Researcher: A tryptophan lies at the heart of this site on a tetratricopeptide repeat-containing protein from Alkalibacterium gilvum.

The target is: MGTFSLISDLLRQQSETADFEQVFNKTTGTELSKLHESLSSVENKRSLAWDMWTMESNYKEADVLYKEILKELPAHSDTWQNYAMMLEQSQNWDAAIKARKEHTRVNPTADSLVSLSYMLIFTDSKEALTQASLAVEAAEKEPYGYLNFYKQWEEDARHYHQLMKENRSQEAYDFIMESEHADYFRHL

The starting 67-residue minibinder is: MRERLAEEVLESMLEELGSPASPYVRYADRAAREFRENRDDPEIRARSLAELIRYARAFARRKGYIR

Computed backbone of the complex, before any changes:
């Protein structure tokens, strides 16, 4: 897998040097710090916001930082992505849905569409299914596919929706939470 | 970053590689691809590596492997 291959490479590089952060910064870091200052008061702010909520549990300051970015750059897809994740983890469901809708609006990829679909499944299963179908359509056009996985989600969202129409809500919930898709909900 | 911690994160992710339902998995995978595919762009490589580390750390913390 690409993710694990890269992590293995990072571990190997770290074992070859006394200070991985120094190598990182020498390759990119003084230049990266200056690039971050020039590219990305936005990227620095987004990274700080991420650490605030994921490492420091400081959701209030992270919220301030994300809003500052989005005030200046309302179409900044990566910030909407991270902000939505924070809102989901804090179980602020209404705000999370709104953030996922904005993420999808500014960057309608299979990722943003399926994430919105997941967020909607338990509150608006018909719309969740619509977004799942759009995610499949987008995935057919993307070079790095989770296409088969998203097709499976669309089928499962359809089954969930049918069960809900039949007033079988506990069965519908159990079906999702016993599926491969449950990782989304368990890792929130 | 110490070797043992990084190895523990890698092993955990290899054993716990979830489905693409998890945004941590999708975004770490995307960052890893960007890192590999942009060998000649130090800005993109630095950004993508930082992203990969951030998603991996957050995943590991949620799983209880680090504090």
């Amino acid at each position: 897998m690409g993710t694990f291959s890269l992590i293995s490479d990072l571990l190997r590089q770290q074992s070859e040097t006394a200070d991985f952060e120094q190598v990182f910064n020498k390759t990119t870091g003084t230049e990266l710090s200056k690039l971050h200052e020039s590219l990305s008061s936005v990227e620095n702010k987004r990274s700080l916001a991420w650490d605030m909520w994921t490492m420091e549990s400081n959701y209030k300051e992270a919220d301030v930082l994300y809003k500052e970015i989005l005030k200046e750059l309302p179409a900044h897809s990566d910030t909407w992505q991270n902000y939505a994740m924070m809102l989901e983890q804090s179980q602020n469901w209404d705000a999370a849905i709104k953030a996922r809708k904005e993420h999808t609006r500014v960057n309608p990829t299979a990722d943003s569409l399926v994430s919105l679909s997941y967020m909607l499944i338990f509150t608006d299963s018909k719309e969740a299914l619509t977004q799942a179908s759009l995610a499949v359509e987008a995935a057919e056009k993307e070079p790095y596919g989770y296409l088969n996985f998203y097709k499976q989600w669309e089928e499962d969202a359809r089954h969930y929706h049918q069960l809900m129409k039949e007033n079988r809500s506990q069965e519908a919930y159990d079906f999702i939470m016993e599926s491969e898709h449950a990782d989304y909900f368990r890792h929130l | 970053m110490r070797e043992r911690l990084a190895e523990e994160v890698l092993e955990s992710m290899l054993e716990e590689l979830g489905s693409p339902a998890s945004p941590y998995v999708r975004y770490a995978d995307r960052a890893a691809r960007e890192f590999r595919e942009n060998r000649d762009d130090p800005e993109i490589r630095a950004r993508s590596l930082a992203e990969l580390i951030r998603y991996a750390r957050a995943f590991a913390r949620r799983k209880g492997y680090i504090r």

How do they meet?

Modeller: Every structure and effect here is computed rather than measured, with outcomes resting on how a prediction rates the interface. Binder Y24, R54, Y55 and A58 surround that tryptophan, target W50. Binder helix 1 lies against target F4 and L11, while R26 on helix 2 pairs with target D111.

Researcher: With that as the parent sequence, what does M13→F/R54→H do?

Modeller: Predicted binding is essentially unchanged, so neither mutation stays. On binder helix 3, H54 keeps arginine's contacts with target S47 and W50 and adds a hydrogen bond to S47. Binder F13, like the methionine, only grazes the target.

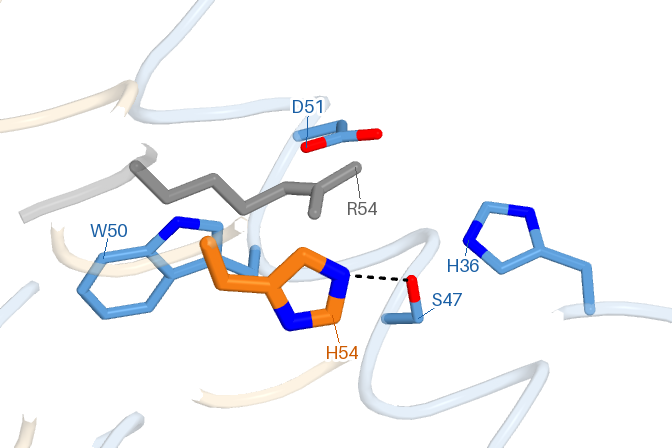
R54→H near target S47, W50 and D51, with the old side chain gray, the new orange and target residues blue. These views use one predicted model apiece and draw its polar contacts as dashes; the discussion ignores those that don't recur across predictions.

Researcher: And R2→N/P23→W/A46→Q/E51→R?

Modeller: Predicted affinity holds level, and the parent sequence stands. Binder W23 keeps proline's partners and adds target L188 and E88. However, R51 loses the salt bridge to target R46, and binder Y24 leaves target W50 and M85 as the pose shifts. Gains and losses may cancel.

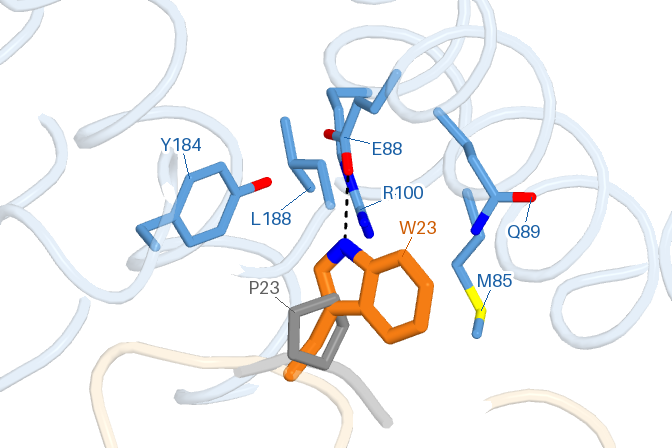
P23→W among target M85, E88, Y184 and L188.

Researcher: What about S19→R/F59→Q?

Modeller: Predicted binding is weaker, so both are dropped. Binder loop residue 19 turns a glancing contact with target D183 into a salt bridge, but binder P23 and Y24 lose packing. Position 59 has no lasting contact either way; its phenylalanine might support the binder's own fold.

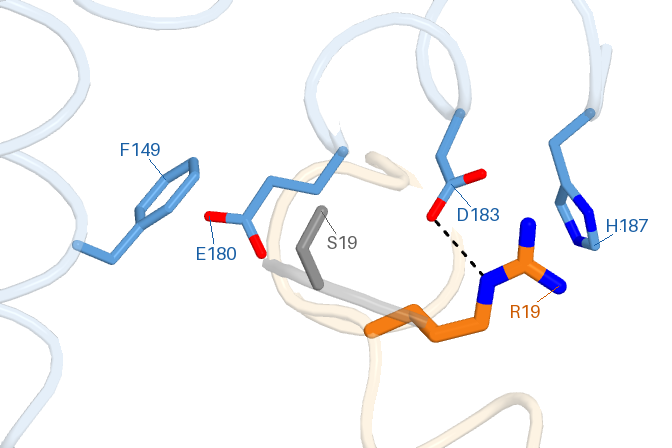
S19→R beside target E180 and D183.

Researcher: How does A28→R/P42→A/F59→W/R61→Q fare?

Modeller: This mutant has far lower predicted affinity and is discarded. Binder R61 had hydrogen-bonded to the backbone of target T54 and M55, but the mutant cannot be placed reliably, so contacts cannot identify the cause.

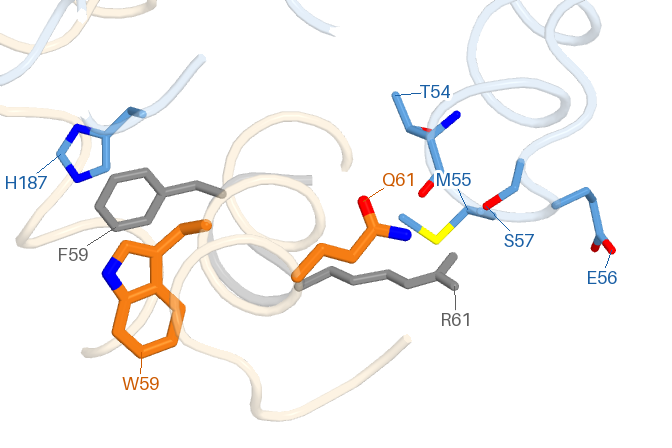
R61→Q and F59→W laid onto the earlier pose, near target T54, M55 and H187.

Researcher: What happens with M13→F/L17→Y/A46→L/Y65→L?

Modeller: Predicted binding is stronger, making this the parent sequence. Binder F13 settles against target F4, which position 17 releases. On helix 3, L46 reaches target L35 where alanine had no partner, while binder position 65 stays unengaged. Added hydrophobic packing plausibly helps, though no mutation is isolated.

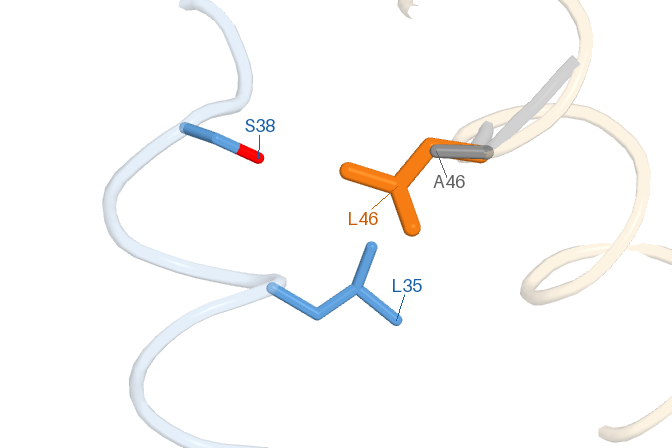
A46→L near target L35 and S38, with the old binder laid onto the new pose.

Researcher: And Y27→N/E51→D?

Modeller: Predicted affinity is higher, and both join the parent sequence. On binder helix 2, N27 trades tyrosine's contacts with target M85, R100 and D111 for a hydrogen bond to Q81. Binder D51 keeps the salt bridge to target R46, now lying near target D78 instead of E43. Shorter side chains may fit this polar patch more comfortably, but the contacts don't clearly explain the gain.

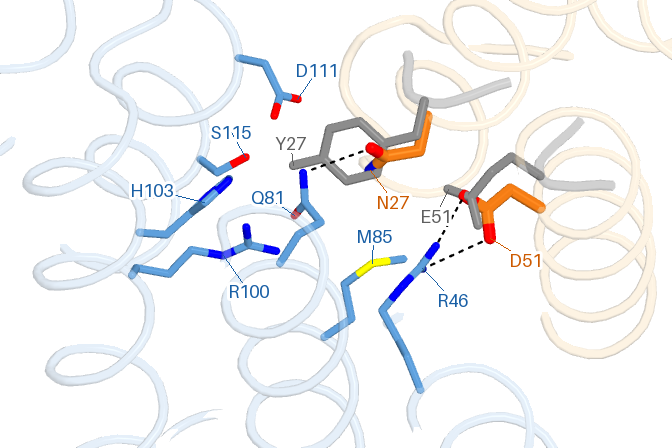
Y27→N and E51→D with target R46, Q81, M85 and D111.

Researcher: What of R4→E/Y17→E/R61→K/R62→Q?

Modeller: There is little change in predicted binding, so none is kept. Binder K61 exchanges packing against target M55 for a hydrogen bond to the T54 backbone. Binder Q62 moves from target Q89 and L188 to H187. Exposed backbone seems to accept different polar partners.

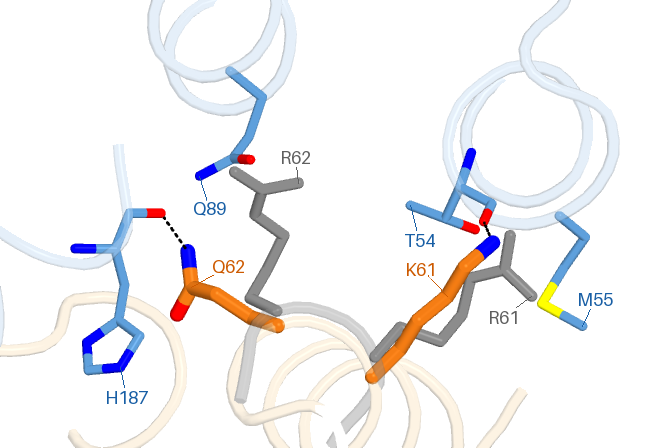
R62→Q and R61→K near target T54 and H187, with the old binder laid onto the new pose.

Researcher: And P20→A/R30→W/L46→F/I66→V?

Modeller: Predicted binding is far weaker, and the parent sequence remains. The replaced residues had met target Y146 and F149, D78, L35, and L11, respectively. No trustworthy arrangement emerges for the mutant, leaving the responsible change unknown.

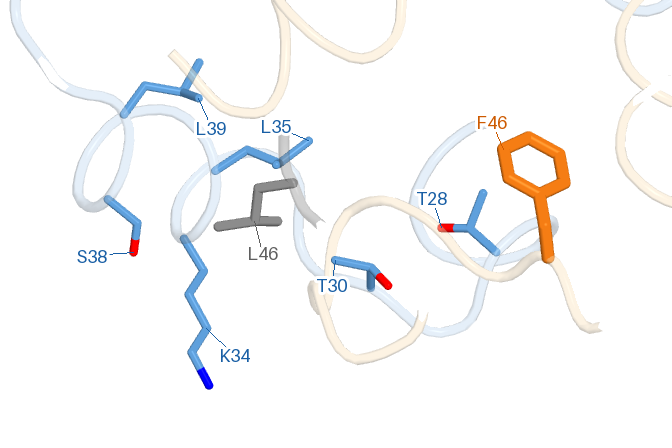
L46→F laid onto the earlier pose, near target L35, S38 and L39.

Researcher: What does R2→Q/Y17→L/R26→L/F59→K give?

Modeller: Lower predicted affinity, so it is set aside. Binder L26 still touches target Y146 but cannot replace arginine's salt bridge to D111 or hydrogen bond to S115. Binder K59 pairs with target D183 as binder K63 lets go. Losing the arginine, the phenylalanine or both could explain the decline.

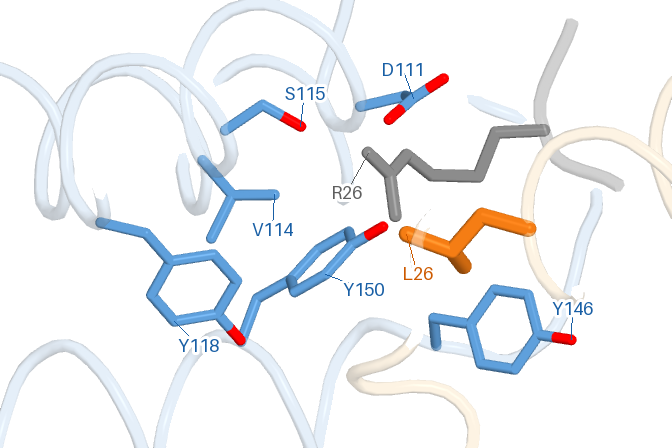
R26→L among target D111, S115, Y146 and Y150.

Researcher: How about E3→L/E16→H/E37→R/L65→F?

Modeller: Predicted binding is comparable, and nothing carries forward. In the binder's tail, F65 finds target F20, which leucine did not, while R37 forfeits glutamate's hydrogen bond to target Y144. One may offset the other in the shifted pose.

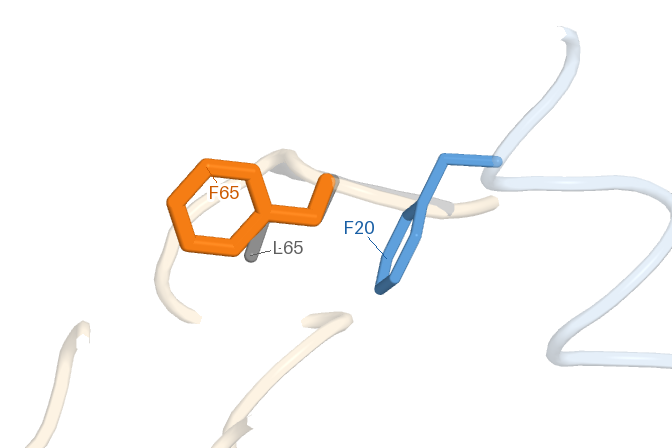
L65→F beside target F20, with the old binder laid onto the new pose.

Researcher: And S12→A/E16→R/Y17→L/R62→Q?

Modeller: Predicted affinity hardly moves, so the parent sequence stays. The helix 1 mutations make no sustained contact. Binder Q62 gives up target L188 but hydrogen-bonds to Q89 and the H187 backbone, suggesting that a positive charge is dispensable here.

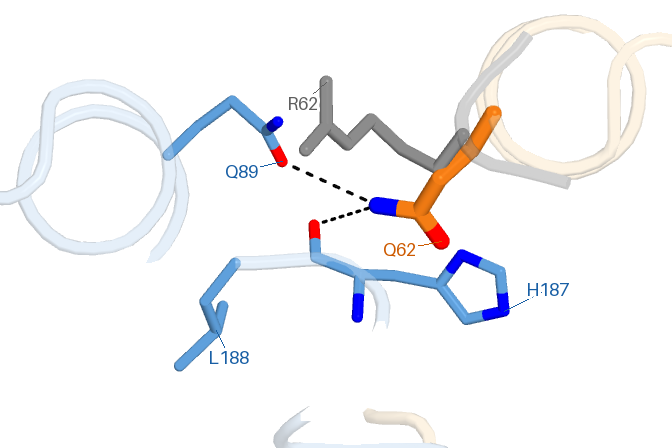
R62→Q with target Q89, H187 and L188.

Researcher: What follows from E3→H/L5→T/L46→F/Y55→G?

Modeller: Much weaker predicted binding rules this mutant out. Binder Y55 had rested against target W50 and M85 and hydrogen-bonded to N82; glycine merely brushes W50, probably leaving a cavity and loosening helix 3. Binder F46 adds target T30 and S38 to its L35 contact, yet it also appears in an earlier large loss and may share the blame.

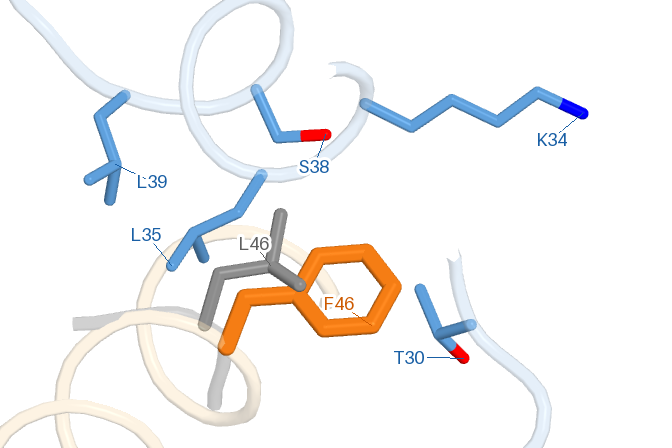
L46→F among target T30, L35 and S38.

Researcher: And A6→V/F13→A/S22→N/L46→A?

Modeller: Binding is predicted to be similar, and none is adopted. The alanines surrender packing against target I7 and L35. As the pose adjusts, binder L14 reaches target F4 and I7, and binder N22 hydrogen-bonds to target D183, perhaps compensating.

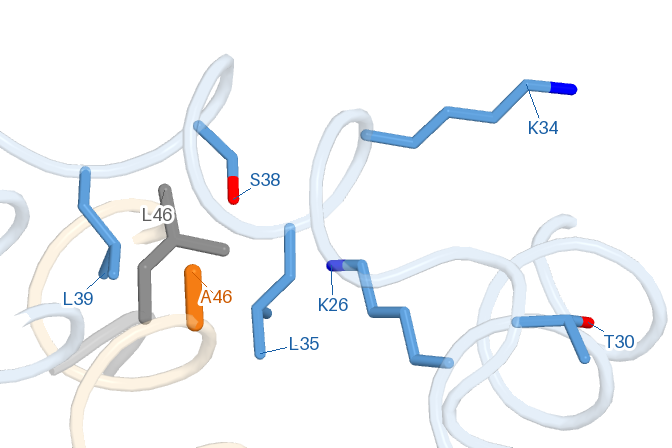
L46→A near target L35, S38 and L39.

Researcher: What about E16→R/Y17→L/A58→G/L65→Y?

Modeller: Predicted affinity is about the same, leaving the parent sequence in place. Binder G58 loses alanine's contact with target W50, while Y65 gains target F20. The binder shifts, and new helix 1 packing against target L11 may help balance the loss.

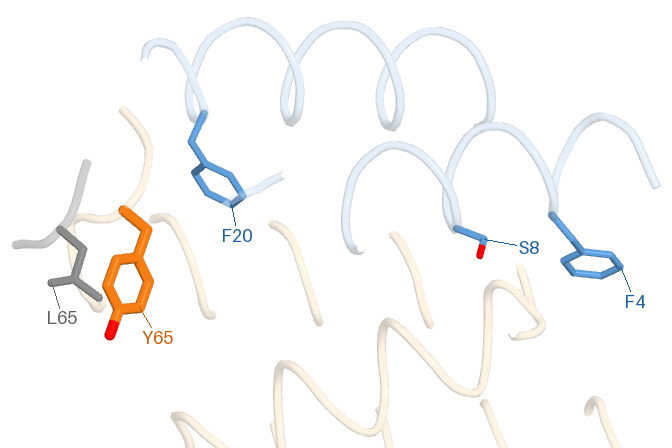
L65→Y with target F4, S8 and F20.

Researcher: And E16→R/D29→L/R54→H/L65→F?

Modeller: Predicted binding is stronger, and all are kept. Binder H54 replaces arginine's salt bridge to target D51 with hydrogen bonds to that residue and S47, and adds packing against target L32. Previously unengaged, binder position 65 now meets target L11 and F20. Binder L29 loses a hydrogen bond to target Y146, and binder R16 only skims the surface. H54, F65 and R16 each appeared earlier without a gain, so the benefit may depend on their combination, L29 or the shifted pose.

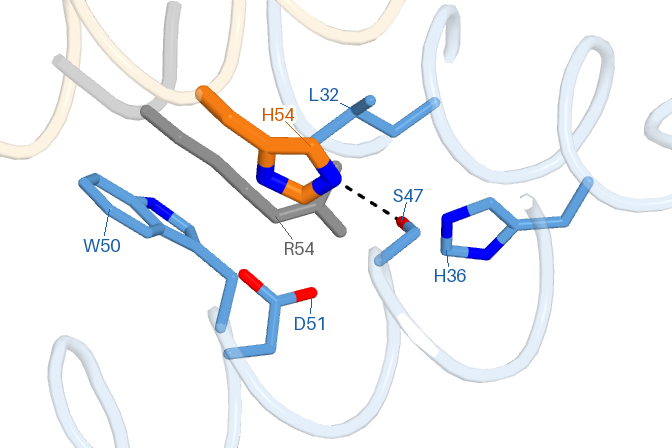
R54→H among target L32, S47, W50 and D51.

Researcher: Which design is best overall?

Modeller: This last mutant, with far higher predicted affinity than the start and a confidently modelled interface. It carries M13→F/E16→R/L17→Y/Y27→N/D29→L/A46→L/E51→D/R54→H/Y65→F.

Its sequence is: MRERLAEEVLESFLERYGSPASPYVRNALRAAREFRENRDDPEIRLRSLADLIHYARAFARRKGFIR

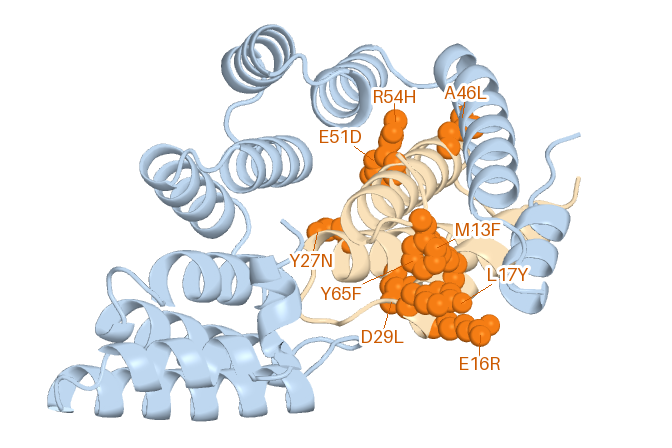
The whole final complex, with the target pale blue, the binder pale orange and side chains that differ from the start as orange spheres.

Researcher: So what does this target want from a binder?

Modeller: The predictions favor rings around target W50, supplied by binder Y24, H54 and Y55, with the latter two also making hydrogen bonds. The neighboring polar patch suits binder R26 against target D111, a compact amide at binder 27 against target Q81, and a short acid at binder 51 against target R46.

Hydrophobic side chains extend the interface: binder V9, L10, F13 and F65 cover target F4, L11, F20 and F24, while binder P20 and A21 meet target F149. Binder positions 61 and 62 tolerate other long hydrogen-bond donors.

The predictions disfavor mutants that strip binder Y55 or R26, replace F59, or put phenylalanine at 46, although each of these changes came with others. A new salt bridge or extra packing does not ensure stronger predicted binding when central contacts are lost alongside it.